The starting design is a 66-residue minibinder of three helices, set against phosphopantetheine adenylyltransferase from Bacteroidota. All structures and changes in binding described here are computed, and none has been checked by experiment.

Target sequence: MEKKAIFAGSFDPFTAGHEHIVRRALCLFDRIIIGVGYNIKKKGFLTTENRVRLIRDVFRGEPRVSAEAYEGLTADFCRRRGVKILLRGLRSVDDFESDRTIDAVNKRLDPEIETFYLFTDPHLGAISSAVVKELYVHGADTARFLPRGIDLKEYL

Starting binder: SEFEEWQKEQAEIFKRILKYLRRILNGEKLSKDEVKELKKLIDDFSGEPTFNPGDFMGLVKLYENQ

In silico complex, binder last:
Amino acid sequence: MEKKAIFAGSFDPFTAGHEHIVRRALCLFDRIIIGVGYNIKKKGFLTTENRVRLIRDVFRGEPRVSAEAYEGLTADFCRRRGVKILLRGLRSVDDFESDRTIDAVNKRLDPEIETFYLFTDPHLGAISSAVVKELYVHGADTARFLPRGIDLKEYL
Amino acid sequence: SEFEEWQKEQAEIFKRILKYLRRILNGEKLSKDEVKELKKLIDDFSGEPTFNPGDFMGLVKLYENQ
Repeated sequence: MEKKAIFAGSFDPFTAGHEHIVRRALCLFDRIIIGVGYNIKKKGFLTTENRVRLIRDVFRGEPRVSAEAYEGLTADFCRRRGVKILLRGLRSVDDFESDRTIDAVNKRLDPEIETFYLFTDPHLGAISSAVVKELYVHGADTARFLPRGIDLKEYL
Repeated sequence: SEFEEWQKEQAEIFKRILKYLRRILNGEKLSKDEVKELKKLIDDFSGEPTFNPGDFMGLVKLYENQ
């Protein structure tokens, strides 16, 4: 049976930390769908379309990984794609405590959903979308915090 | 810095959201004022989510319909 997982988030932008989690998870899953959740009421750093395009560019040579936008509940997205496993990365102890609550929320919305966690490698623990945005706004180099070969300006 | 202070503010908003959500998940009742505050916190939160904030609102709506 093909094992599928969904890696859901805003990914504004998708980072080297996110990429590393997805590539490691391919040892456990035959397919990973990266779901870009969006809220039409909130303006993001990148447009939803460009978030998806960036992710697709990162995984162009990897047919086991796909990316798409979704709106509404993550549980509904999972059901529409026939996927019952969510993938998440944990960077810190604080992430663990908050993620226990997020898991309980998703379970309440759909009891069939299970969340699979991978710890972020320590050397990638400081990488976040917020850090990338801060560096960019101040004119600093963002390359080491983004997937290799991604130039953030091409997606703004 | 302004960014560091903004991050601290977002972290506090997030902690308050989680506290309310845990009360709902534990079967506790929230007052109408508390539900209103929770919805505002979810709408105001601009920090880095590794999740879809709409899922939190989904739980609030499920709670209101019980």

The binder's first and third helices lie against one target helix, where Phe14, Leu18, Leu25, Phe56, Leu59 and Leu62 cover a stretch from target Ser98 to Arg108. Binder Arg22 hydrogen-bonds to target Thr101, and binder Asp55 to target Thr74. The second helix meets target Lys42, and the loop after it runs past target Arg88 and Arg91. Each trial mutates the template, meaning the best design so far, and is compared with it.

Trial 1, E48D, leaves predicted affinity about the same. In the loop, Glu48 forms a salt bridge with target Arg91 and reaches target Ser128 to Ala130. The shorter aspartate keeps the charge but only grazes target Ser10, which suggests that those contacts are dispensable. The template keeps Glu48.

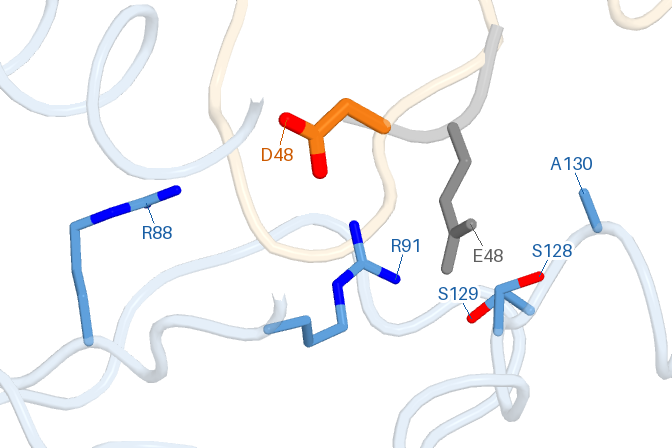
E48D near target Arg91 and Ser128 to Ala130, with the old side chain gray, the new one orange and target residues blue. Here and below, any dashes link polar atoms that lie close in one sampled model; a bond that most other predictions lack is treated as absent in the text.

Trial 2 combines F56I and L59V and is predicted to weaken binding. On the third helix, Phe56 rests against target Ile102 and Val105, which isoleucine hardly reaches. Val59 retains the leucine's partners, target Val105 and Arg108, and adds Leu109. Both replacements are smaller and β-branched, so looser packing or a less stable helix could be responsible.

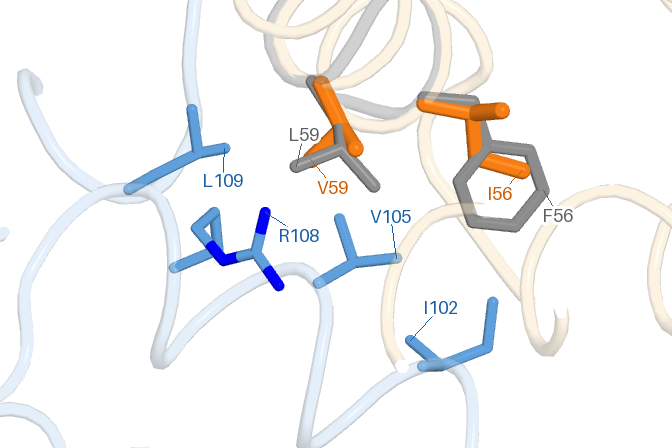
F56I and L59V with target Ile102, Val105, Arg108 and Leu109.

With R22P in trial 3, predicted affinity decreases sharply. Arg22 hydrogen-bonds to target Thr101 from the first helix, whereas the mutant cannot be placed reliably on the target. Proline lacks the amide hydrogen that a helix needs, so the damage probably extends beyond the lost bond.

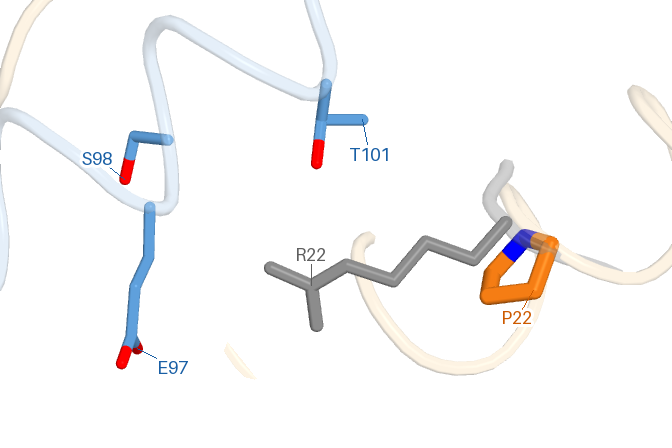
R22P with target Glu97, Ser98 and Thr101.

Trial 4, R22Y with L25F, scores far below the template. Tyr22 only brushes target Thr101, and Phe25, a turn along the first helix, keeps the leucine's contacts with target Val105 and Arg108 but loses Ala104. The binder shifts, and its Phe56 leaves target Ile102 and Val105. The rings may be too bulky for the original fit.

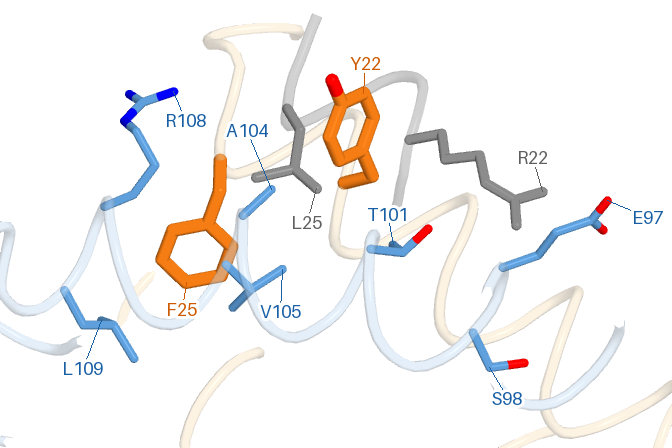
R22Y and L25F with target Thr101, Ala104, Val105 and Arg108.

In trial 5, D43Y and D55A make the modelled interface deteriorate badly. Asp43, on the second helix, bonds through its backbone to target Lys42, while Asp55, on the third, bonds to the backbone and side chain of target Thr74. Alanine offers no such polar group, but without a trustworthy model of the complex the cause stays uncertain.

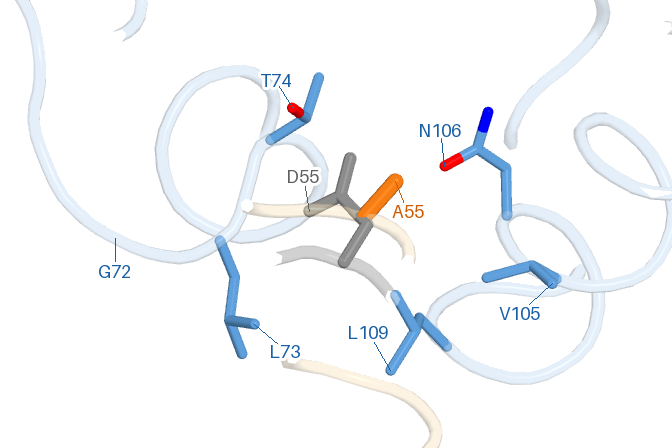
D55A with target Gly72, Leu73 and Thr74.

Trial 6 introduces F14P and T50S, and the result is expected to be a weaker binder. Pro14 gives up the phenylalanine's contact with target Ser98. In the loop, Ser50 preserves the backbone bond to target Arg88 and adds a side-chain bond. Proline within the first helix plausibly outweighs that gain.

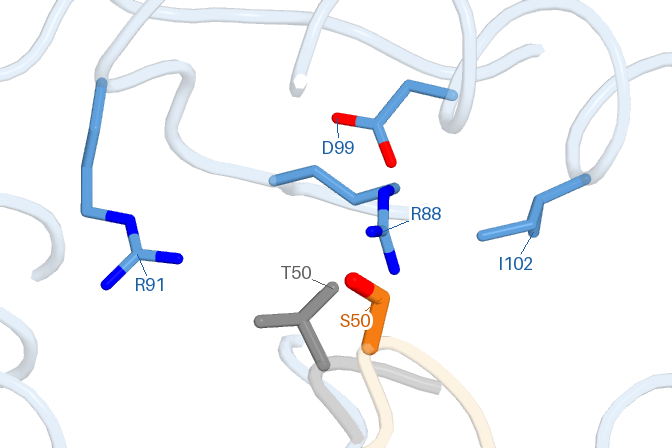
T50S with target Arg88, Arg91, Asp99 and Ile102.

Trial 7 pairs R22Y with F56Y and is predicted to weaken binding greatly. Tyr22 bonds to target Glu97 in place of Thr101, and Tyr56 has no lasting contact. The binder moves, losing bonds to target Lys42, Gly72 and the Thr74 backbone. A hydroxyl may be costly to bury against target Ile102 and Val105, although the binder also shifts in the earlier trial containing R22Y.

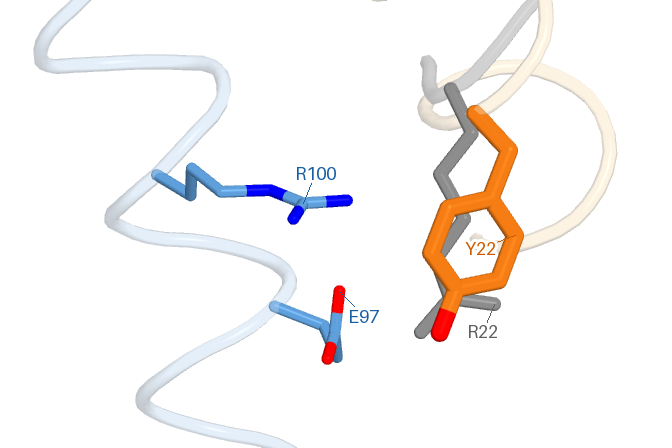
R22Y near target Glu97 and Arg100, with the old binder laid onto the new pose.

L18F and E48L, in trial 8, bring a large decrease in predicted affinity. On the first helix, Phe18 adds target Ile102 to the leucine's partners, Ser98 and Thr101, but binder Phe56 loses target Val105. Leu48 gives up the glutamate's polar contacts. Crowding between the rings and loss of negative charge are both possible causes.

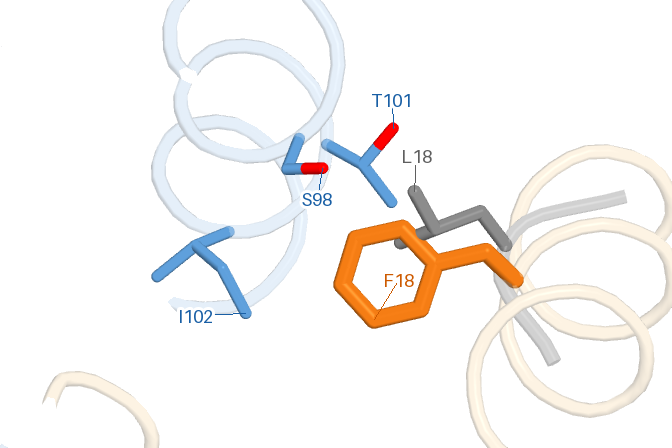
L18F with target Ser98, Thr101 and Ile102.

Trial 9, D55Q with Q66Y, yields what is expected to be a much weaker binder. Gln55 still touches target Thr74 but trades the hydrogen bonds there for bonding to target Asn106, and binder Phe56 loses target Val105. The binder's last residue stays clear of the target before and after, making D55Q the likelier cause.

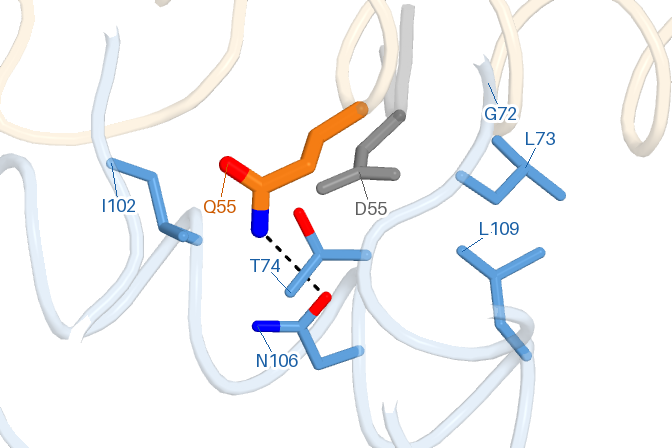
D55Q with target Thr74, Ile102 and Asn106.

Trial 10 makes E48K and D55E, and the design scores far below the template. No dependable placement emerges to show what becomes of the bonds to target Arg91 and Thr74. Lysine reverses the charge beside an arginine, and glutamate may be too long for the aspartate's bonding geometry.

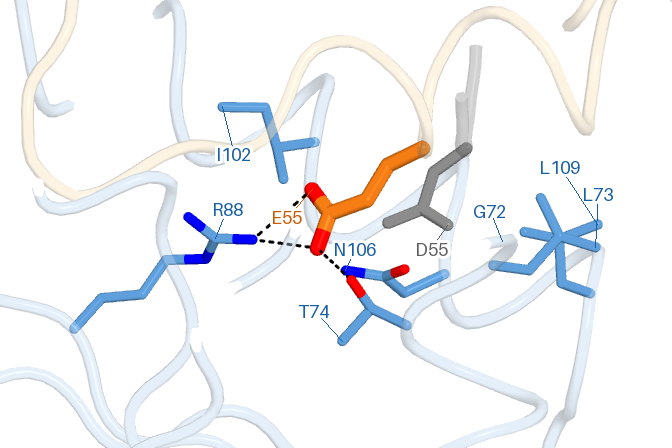
D55E with target Gly72, Thr74 and Arg88.

In trial 11, R22V with E48K, predicted affinity decreases steeply. Valine cannot reproduce the arginine's hydrogen bond to target Thr101. Lys48 finds a salt bridge with target Asp95 but sits close to target Arg91, where attraction presumably turns to repulsion. Binder Phe56 also loses target Val105.

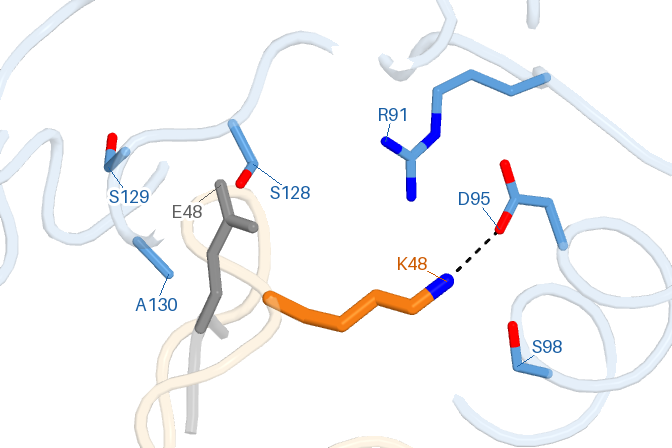
E48K with target Arg91, Asp95 and Ser128 to Ala130.

Trial 12 tests L25E alone, and the modelled interface deteriorates severely. Glutamate abandons the leucine's patch of target Ala104, Val105 and Arg108 for a salt bridge with Arg100 and a hydrogen bond to Thr101. The binder slides, separating its Leu18 and Arg22 from their original partners. The new polar contacts apparently cannot repay the lost nonpolar packing.

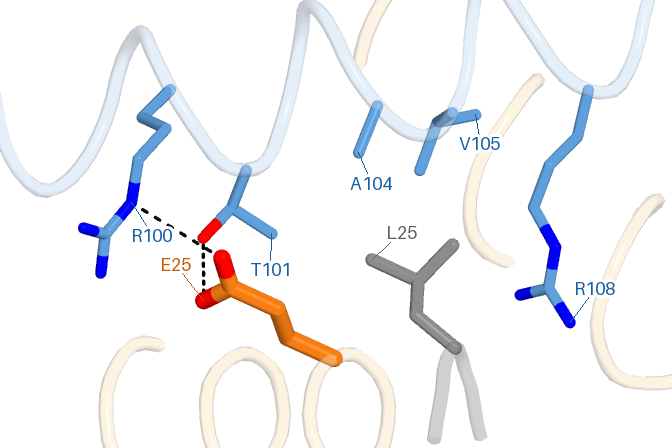
L25E with target Arg100, Thr101, Ala104, Val105 and Arg108.

F3R, in trial 13, scores about level with the template and is not kept. Phe3, early in the first helix, lies against target Ala130 and Glu134. Arginine retains the latter contact while approaching the like charge of target Lys133, so this position seems fairly tolerant.

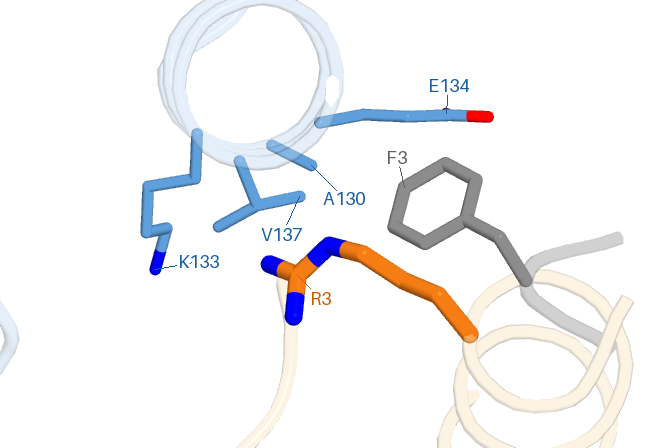
F3R with target Ala130, Lys133 and Glu134.

Trial 14 combines P49K and F51D and is predicted to strengthen binding. These loop positions start with little to do: Pro49 has no steady partner and Phe51 only skims target Ile102. Lys49 now forms salt bridges with target Asp95 and Asp99, despite lying near target Arg88. Asp51 pairs with that arginine, nestles against target Ala8 and Gly9, and bonds backbone to backbone with Ser10. Matching the site's mixed charges probably explains the gain, though neither mutation can be credited alone. Both enter the template.

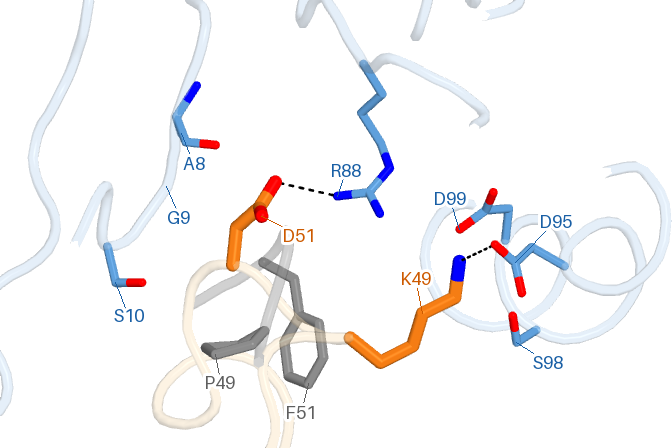
P49K and F51D with target Ala8 to Ser10, Arg88, Asp95 and Asp99.

Trial 15 applies L25F by itself, and predicted affinity decreases greatly. The ring touches target Ala104 and Arg108, with a backbone bond to the latter, but misses the leucine's contact with Val105. Farther away, binder Lys49 loses target Asp95 and binder Asn52 loses target Gly72. Extra bulk here seems to disturb the fit as far as the loop.

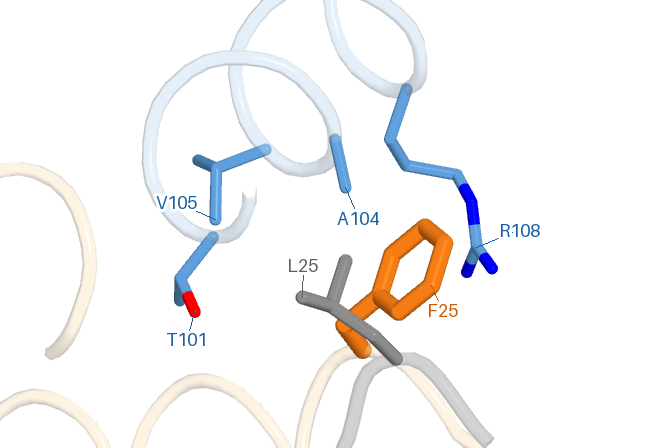
L25F with target Thr101, Ala104, Val105 and Arg108.

With F3D and D55G, trial 16 is expected to give a far weaker binder. Asp3 puts a negative charge beside target Glu134, where the ring had rested. Gly55 forfeits the bonds to target Thr74 and may loosen the third helix, while binder Leu25 loses target Val105 and Arg108. Either mutation could contribute.

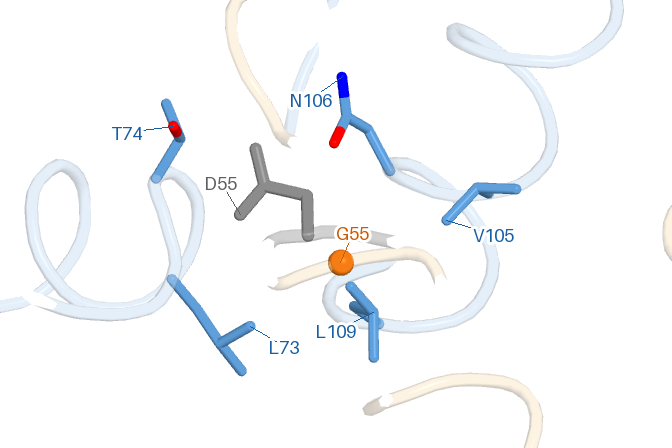
D55G with target Leu73, Thr74, Val105 and Leu109.

In trial 17, K40E, predicted affinity increases. Neither residue at this second-helix position makes steady contact with the target. Elsewhere, binder Phe3 gains target Val131, binder Trp6 gains target Ala130, and binder Lys49 makes a backbone bond to target Arg88, while some loop packing is lost. Direct contacts do not explain the result, though a more negative binder may suit the site's basic residues. Glu40 joins the template.

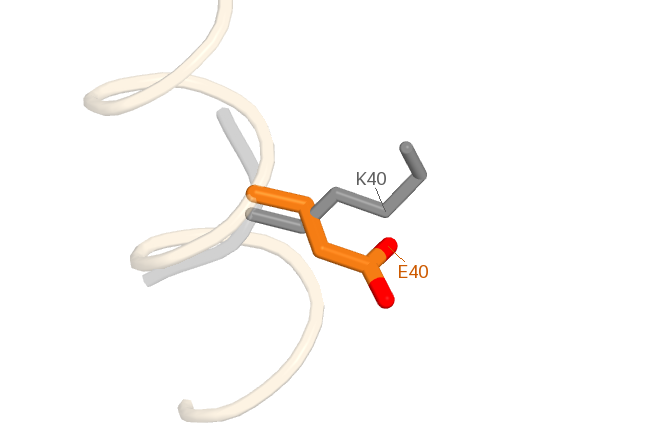
K40E, with no target residue close enough to be drawn.

Trial 18, L59M, scores far below the template. Methionine meets target Val105 and Arg108 just as leucine does, so the local contacts leave the drop unexplained. The contacts just gained by binder Phe3, Trp6 and Lys49 disappear, perhaps because branched leucine seats the binder more firmly than flexible methionine.

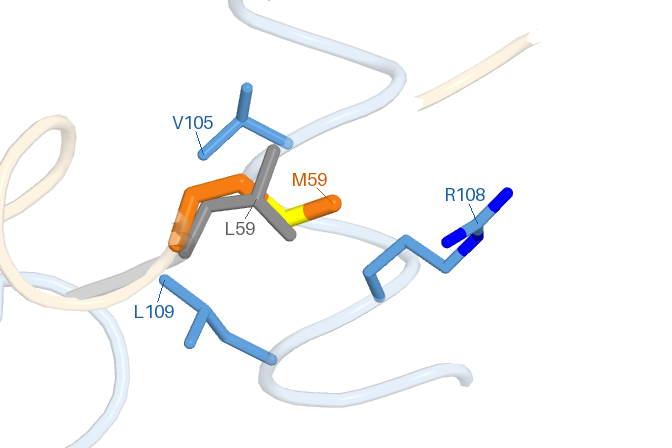
L59M with target Val105, Arg108 and Leu109.

A11K, in trial 19, is predicted to weaken binding. Neither side chain engages the target from this spot on the first helix, so the effect is probably indirect. Binder Phe3 exchanges target Ala130 and Val131 for Lys133, binder Trp6 loses target Ala130, and binder Glu4 approaches the like charge of target Glu134.

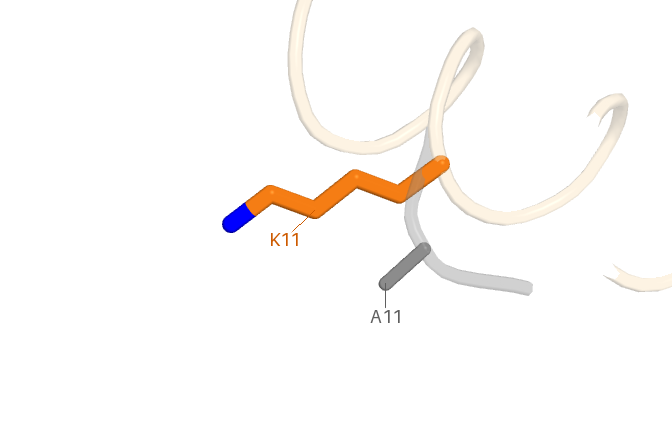
A11K, with no target residue near enough to appear.

The best design overall carries K40E, P49K and F51D. It scores far above the starting design, and its interface is modelled with confidence.

Final binder: SEFEEWQKEQAEIFKRILKYLRRILNGEKLSKDEVKELKELIDDFSGEKTDNPGDFMGLVKLYENQ

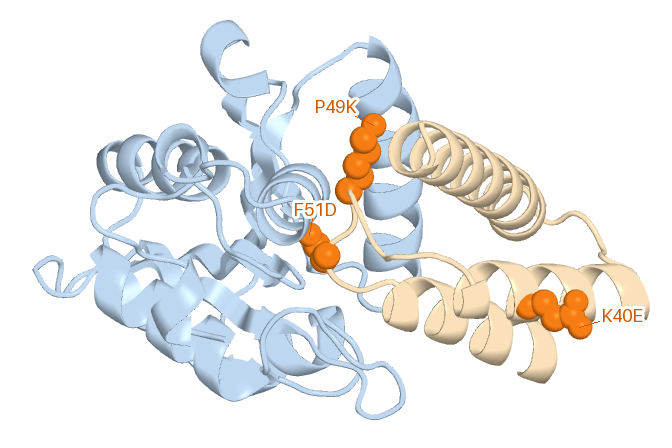
The final complex, with the target pale blue, the binder pale orange and the side chains that differ from the start as orange spheres.

Against the target helix from Ser98 to Arg108, the predictions favor closely fitted nonpolar side chains: phenylalanine at binder positions 14 and 56, and leucine at 18, 25 and 59. The evidence is clearest at 25 and 59, where even a lone hydrophobic replacement is costly; the others change only in pairs. Beside this patch, they favor binder Arg22 for target Thr101 and binder Asp55 for target Thr74, although Asp55 too is never mutated alone.

In the binder's loop, the predictions favor complementary charges, with Lys49 toward target Asp95, Asp51 toward target Arg88, and an acidic residue at 48. Away from the contact surface, they prefer glutamate to lysine at binder position 40 and alanine to lysine at 11. They weigh against proline within the first helix, charge or added bulk at 25, lysine at 48, and new polar contacts that come at the expense of the helical packing.